# Designing a minibinder against a Shewanella adenosylcobalamin biosynthesis protein

The target was the bifunctional adenosylcobalamin biosynthesis protein from Shewanella.

Target sequence: MISLFIGGARSGKSGLAEAFITAQAQGEPIIYVATAEAAPSMQQRIALHQQRRPKEWAVIEEPYALVDVLLDNSDVNQWIIIDCLTLWLTNHLIAASDLKQQIARLIYGLQRTNANIVLVSTETGLGLIPDDEMSQQFVIASGELHQAVATCADNVIFCQANLANVLKGRDYFELTSNAAQAQLTLEALC

Starting binder sequence: HETVEEKLERVLEFVKWILLQEGIIEPEDLPSVRAEVIERLPGGRYRIRIYLKQGAENFVFPAKQR

Predicted complex (target, then binder):
Amino acid sequence: MISLFIGGARSGKSGLAEAFITAQAQGEPIIYVATAEAAPSMQQRIALHQQRRPKEWAVIEEPYALVDVLLDNSDVNQWIIIDCLTLWLTNHLIAASDLKQQIARLIYGLQRTNANIVLVSTETGLGLIPDDEMSQQFVIASGELHQAVATCADNVIFCQANLANVLKGRDYFELTSNAAQAQLTLEALC
Amino acid sequence: HETVEEKLERVLEFVKWILLQEGIIEPEDLPSVRAEVIERLPGGRYRIRIYLKQGAENFVFPAKQR
Repeated sequence: MISLFIGGARSGKSGLAEAFITAQAQGEPIIYVATAEAAPSMQQRIALHQQRRPKEWAVIEEPYALVDVLLDNSDVNQWIIIDCLTLWLTNHLIAASDLKQQIARLIYGLQRTNANIVLVSTETGLGLIPDDEMSQQFVIASGELHQAVATCADNVIFCQANLANVLKGRDYFELTSNAAQAQLTLEALC
Repeated sequence: HETVEEKLERVLEFVKWILLQEGIIEPEDLPSVRAEVIERLPGGRYRIRIYLKQGAENFVFPAKQR
């Protein structure tokens, strides 16, 4: 199962994604993938947001080769949360990688892995966009990345004000609770 | 011909914007964000380090000079 969480700064996207993977995995193994190098506060973020012990989740630091993480951990019972695609794409842009090729490789990995994947990404195209070339390239590539991931994802959730707005797939409350149904979805959207 | 320092400045400004979008830094942190080359790599590439604020966490971005 592949789920994409998109939101702006302070949207609750990481917390909502963490609550989702915790509810879905139900004690199955979880790997937290940090896309920023040497960022200790990112490891602590799980414990603070979910009130969980930080050492319960395995952590992989992988700034570039997300496809390798997906293929090397391809167990049907494995859960993987990637936080975040924004920094991953930033790493590749700064490294002058072929962004279209890197996106295609990630999509290949998502389509081939047997693991259950949760992806967190920042929406950057709805606000003010700086007029420099690098920022403009990023916003275009980020939009293309989100479209490509959304095409192969089972769930796409837009996070705003710590609320889950389901753009594709099953209701967030249904996926985070065994009792959740369409009625709860309507209440959440209001 | 752009110098390494000019490229660092462009990268730093872009990274500041990304870090704000991610909520990793706040607007008041912007004056404290710095970049430096920490290693030169084969093929005209270089590794940069971004300092978020004095005594704070660091990011390390490998950057290609092209």

All structures here were modelled, and every effect on binding is a prediction that has not been tested experimentally.

## The first helix and the contacts around it

The first variant, W17F in the binder's first helix, was predicted to improve binding. Tryptophan had lain against target T124, P130, S135, F138 and V139, whereas phenylalanine kept only P130, S135 and V139. Elsewhere, binder K7 gained a hydrogen bond to the backbone of target I94, binder R10 met target M134, and binder R47 formed a salt bridge with target E37. The smaller ring may have let the helix settle more comfortably. W17F was carried forward.

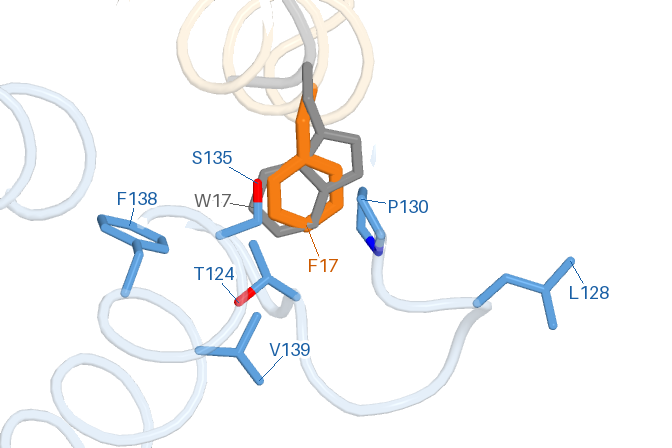
W17F, with the old side chain in gray, the new one in orange, and target residues including P130, S135 and V139 in blue. The close-ups each come from a single predicted structure, whose polar contacts are dashed; the text goes by what most predictions agree on, which may be fewer bonds.

E26H, in a binder loop, was predicted to be harmless compared with the best design so far. Glutamate had formed a salt bridge with target R10, which histidine only grazed. That charge pair apparently contributed little, but with nothing gained, E26 stayed.

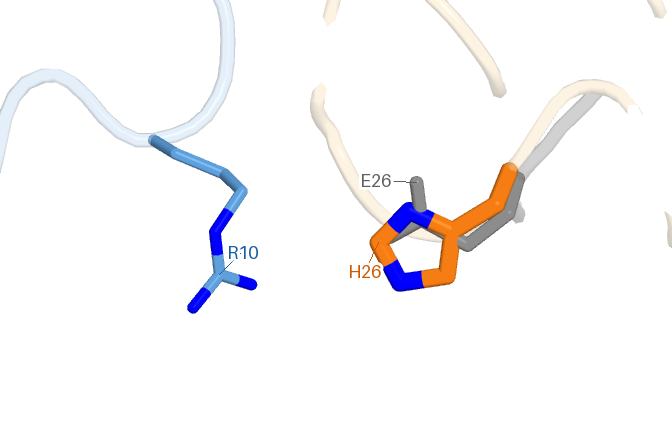
E26H beside target R10.

With N58I, in the binder's third strand, the modelled interaction was about as strong as before. Asparagine had hardly reached target A39, while isoleucine packed against it and made a backbone hydrogen bond to target S41. However, the new contacts of binder K7 and R10 disappeared, perhaps offsetting this. The replacement was not kept.

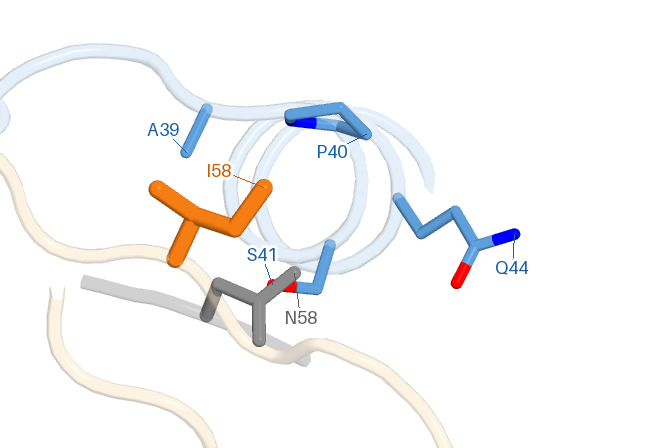
N58I with target A39, P40, S41 and Q44.

Back in the first helix, I18M was predicted to impair binding. Isoleucine had rested on target F138, and methionine contacted target L87 instead. Both side chains are hydrophobic, so shape probably mattered, with the compact, branched one fitting F138 better than a long, flexible chain. I18 was retained.

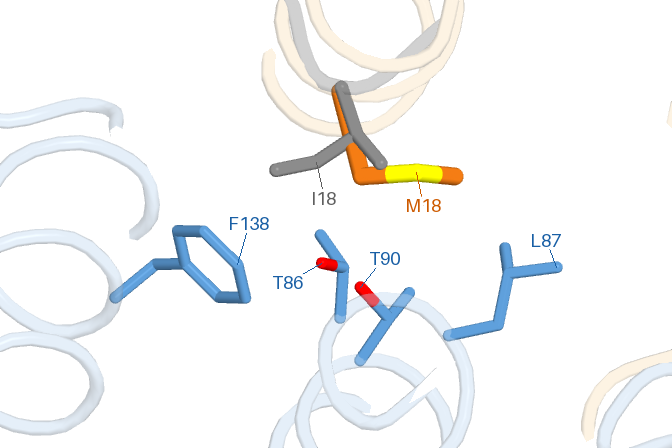
I18M among target T86, L87, T90 and F138.

## The binder's tail, strand and helix face

R66S, at the binder's C-terminus, left predicted binding essentially unchanged. Neither arginine nor serine made a lasting contact with the target in this design, consistent with the lack of effect. Arginine remained.

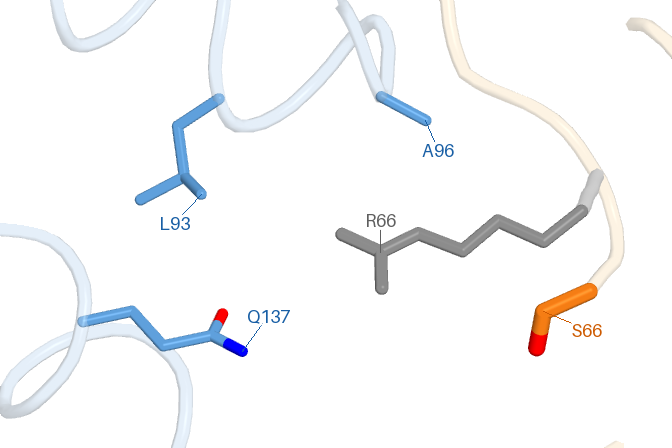
R66S with target L93, A96 and Q137.

The modelled interaction got weaker with L20D, in the first helix. Leucine and aspartate each only brushed target A9, so direct contacts did not explain the result. Aspartate is a poor helix former and may have unsettled the binding helix. Binder K7 and R10 also lost their contacts, although that had happened without penalty in N58I. L20 was kept.

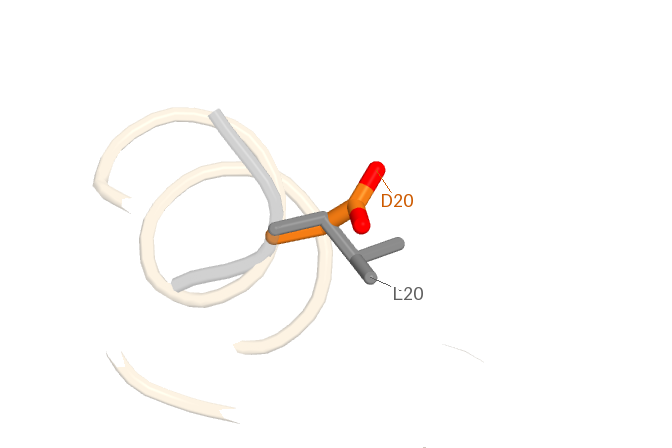
L20D, with no target residue near enough to be drawn.

F61V, in the third strand, was predicted to be harmless. Phenylalanine had packed against target T90 and I94, but valine scarcely reached I94. The binder shifted, bringing its F59 from target A36 onto I94, its E57 onto target M42 and its N58 onto target E37. These neighbours may have compensated for the missing ring. The best design so far kept F61.

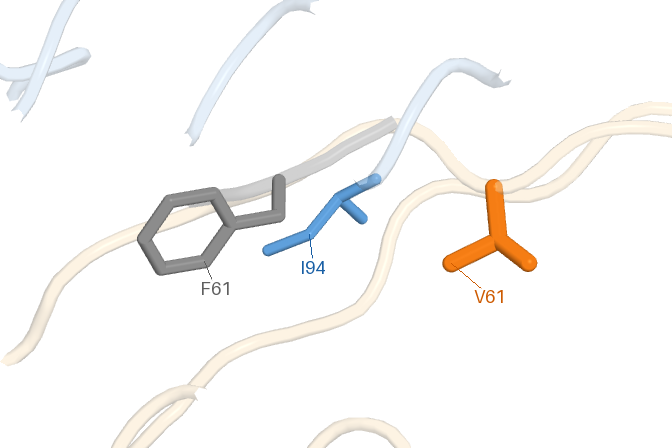
F61V near target I94, with the old binder laid onto the new pose.

F17H was predicted to impair binding severely. Of the phenylalanine's partners, target P130, S135 and V139, histidine held only P130. The binder moved, its Q21 slid from target T124 to T122, and its K7 and R10 lost their contacts. Histidine is also a flat ring, but a polar one, suggesting that this patch needed a hydrophobic surface. The variant was discarded.

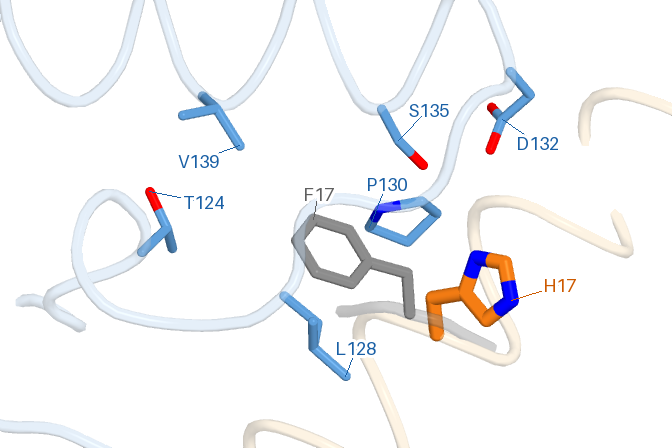
F17H with target residues including P130, D132, S135 and V139.

## The third strand, the loops and the helix

The modelled interaction got stronger with P62I, in the third strand. Proline had packed against target Y64 and made a backbone hydrogen bond with the backbone of target A95. Isoleucine preserved both and added a backbone hydrogen bond to Y64, while binder K7 lost its bond to target I94. Unlike proline, isoleucine has a free backbone NH and favors strand geometry, either of which could have helped. This became the best design so far.

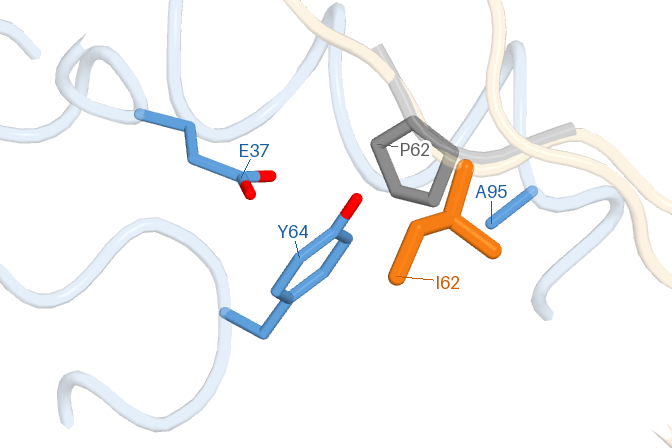
P62I with target E37, Y64 and A95.

E26A made no appreciable difference to predicted binding. Alanine gave up the salt bridge with target R10 and formed nothing in its place, reinforcing the inference from histidine that this pair was dispensable. It was not adopted.

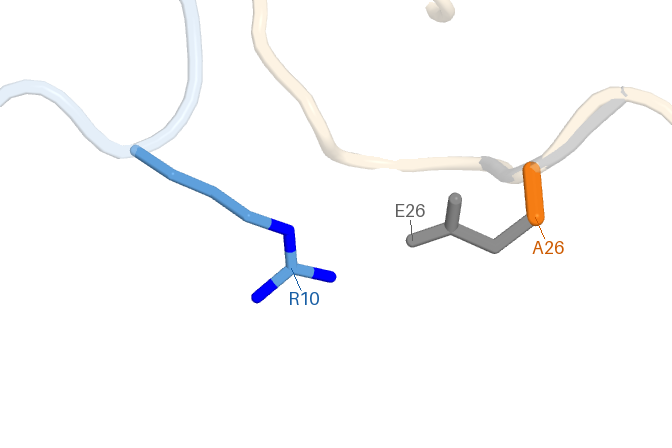
E26A beside target R10.

A56F, in the loop before the third strand, was likewise predicted to be harmless. Alanine's backbone had hydrogen bonded to target S41, whereas phenylalanine found no stable partner, and binder E57 came away from target R45. The extra hydrophobic bulk had nothing to pack against, and A56 stayed.

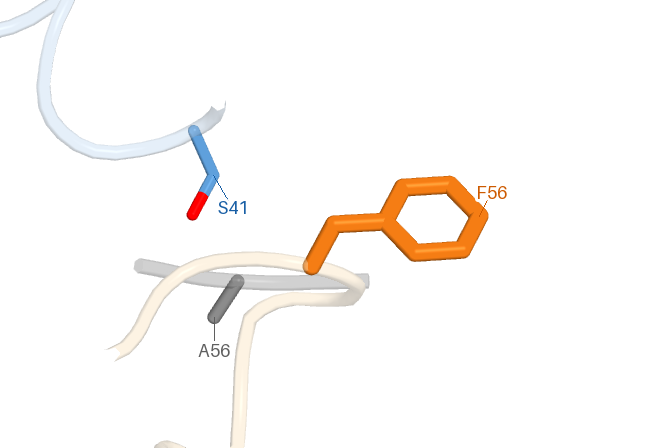
A56F near target S41, with the old binder laid onto the new pose.

The paired helix replacements F17D and E22Y were predicted to be very harmful. Aspartate lost the phenylalanine's packing on target P130, S135 and V139. Tyrosine touched target T122 but lacked the glutamate's hydrogen bonds to target T86 and T122. Binder R10 and V11 also left target M134, and binder Q21 left target T124. A charge at position 17 was a plausible cause, given the histidine result, but the two effects could not be separated. Neither replacement was kept.

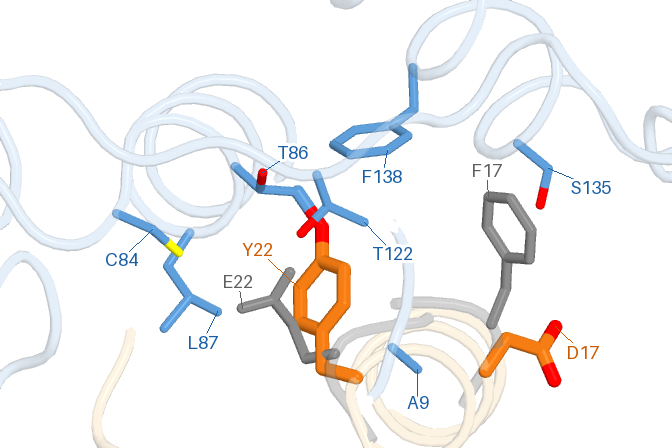
F17D and E22Y with target residues including T86, T122, S135 and F138.

With I62V, the modelled interaction held about level. Valine kept the backbone bond with target A95 but lost both the packing and the hydrogen bond to target Y64. Those Y64 contacts were therefore unlikely to explain the advantage over proline by themselves, and the strand preference shared by valine and isoleucine seemed a better explanation. I62 remained.

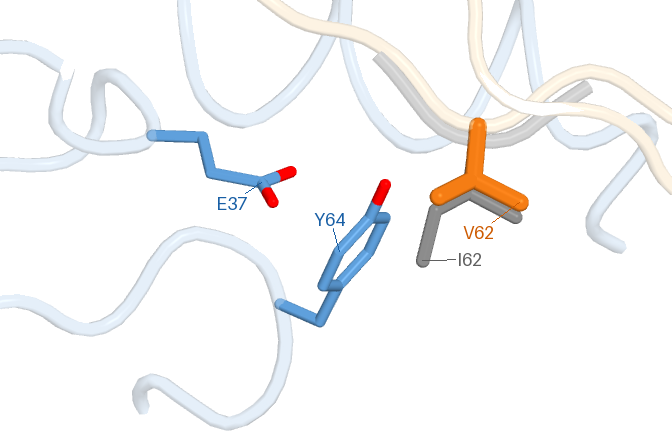
I62V with target E37 and Y64.

## Loop contacts and the helix along its length

Together, the loop replacements E26P and A56T were predicted to be harmless. Proline abandoned the salt bridge with target R10, and threonine only skimmed target S41, without the alanine's backbone hydrogen bond. Both positions again appeared tolerant, and the best design so far was unchanged.

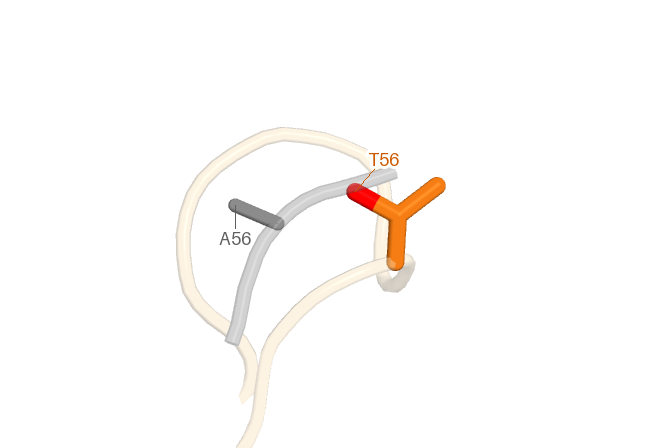
A56T, with no target residue close enough to be shown.

Combining E22D in the helix with V60I in the strand had little effect on predicted binding. The shorter aspartate lost target T86, kept the hydrogen bond to target T122 and formed a salt bridge with target K13. Isoleucine packed on target E37, as valine had, and added a hydrogen bond between their backbones. Binder N58 gained target A39, while binder F59 lost target M42. These exchanges may have balanced out, and neither replacement was taken forward.

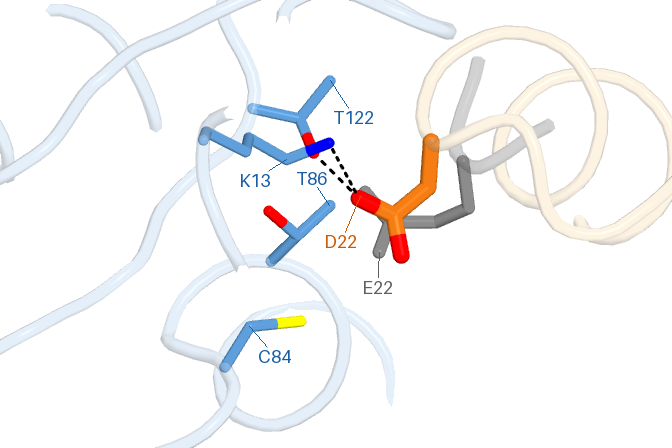
E22D with target K13, C84, T86 and T122.

H1S at the N-terminus and K7M in the first helix were jointly predicted to be helpful. Position 1 had no lasting target contact before or after, and methionine lost even the lysine's glancing touch on target I94. The gains appeared at the other end of the chain, where binder K64 made a backbone hydrogen bond with the backbone of target I94 and packed on target A96, and binder R66 formed a salt bridge with target E133. Binder V11 lost target M134. The effect was presumably indirect and could not be assigned to either replacement alone. Both were carried forward.

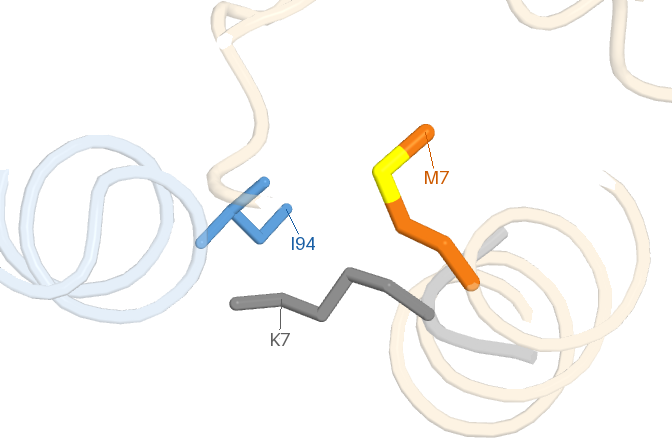
K7M near target I94.

V11I, in the same helix, left the modelled interaction much as it was. Valine had packed on target I94, and the slightly larger isoleucine reached target M134 as well. The site accommodated the extra carbon without evident benefit, so V11 stayed.

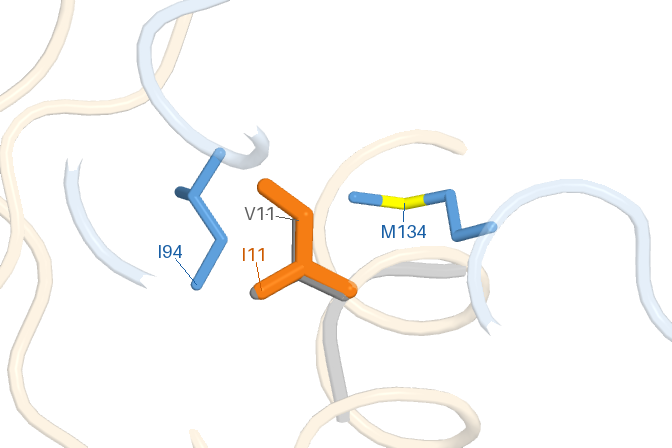
V11I with target I94 and M134.

## What the target wants from a binder

The best design overall carried H1S, K7M, W17F and P62I. It was predicted to bind far better than the starting design, and its interface was modelled with confidence.

Final binder sequence: SETVEEMLERVLEFVKFILLQEGIIEPEDLPSVRAEVIERLPGGRYRIRIYLKQGAENFVFIAKQR

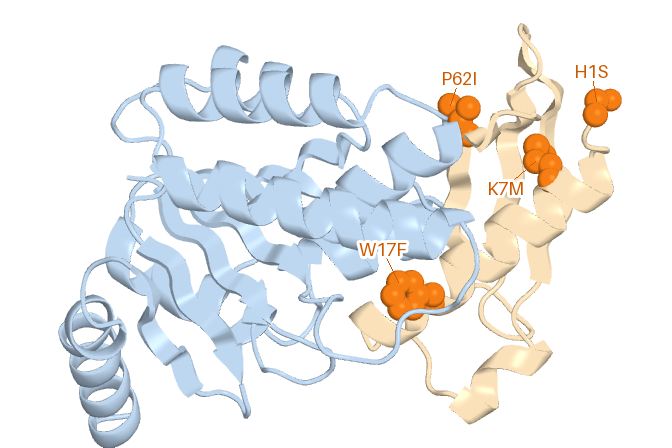
The whole final complex, with the target in pale blue, the binder in pale orange and the side chains that differ from the start as orange spheres.

The predictions favor a hydrophobic helix face against the target's helices. Binder position 17 was especially sensitive: phenylalanine, on target P130, S135 and V139, did better than the larger tryptophan and far better than histidine. Position 18 favored isoleucine over methionine against target F138, and position 11 accepted valine or isoleucine against target I94. Binder F14 lay across target T90, L93, I94, M134, S135 and F138, but was never replaced, so its importance was inferred from contacts alone. At position 22, an acidic side chain bonding to target T122 appeared suitable.

Along the third strand, the predictions favor isoleucine or valine over proline at position 62, with backbone hydrogen bonds from binder positions 60, 62 and 64 to target E37, A95 and I94. Binder F61 packed on target T90, N91 and I94, although valine was tolerated with a shift in pose. Loop positions 26 and 56 accepted varied side chains, and the salt bridge to target R10 seemed optional.

The predictions argue against polar or charged side chains at binder position 17, methionine at 18 and aspartate at 20. They also caution against judging a replacement by its own contacts alone, since added contacts often brought no predicted gain, and some helpful replacements touched less of the target than the residues they displaced.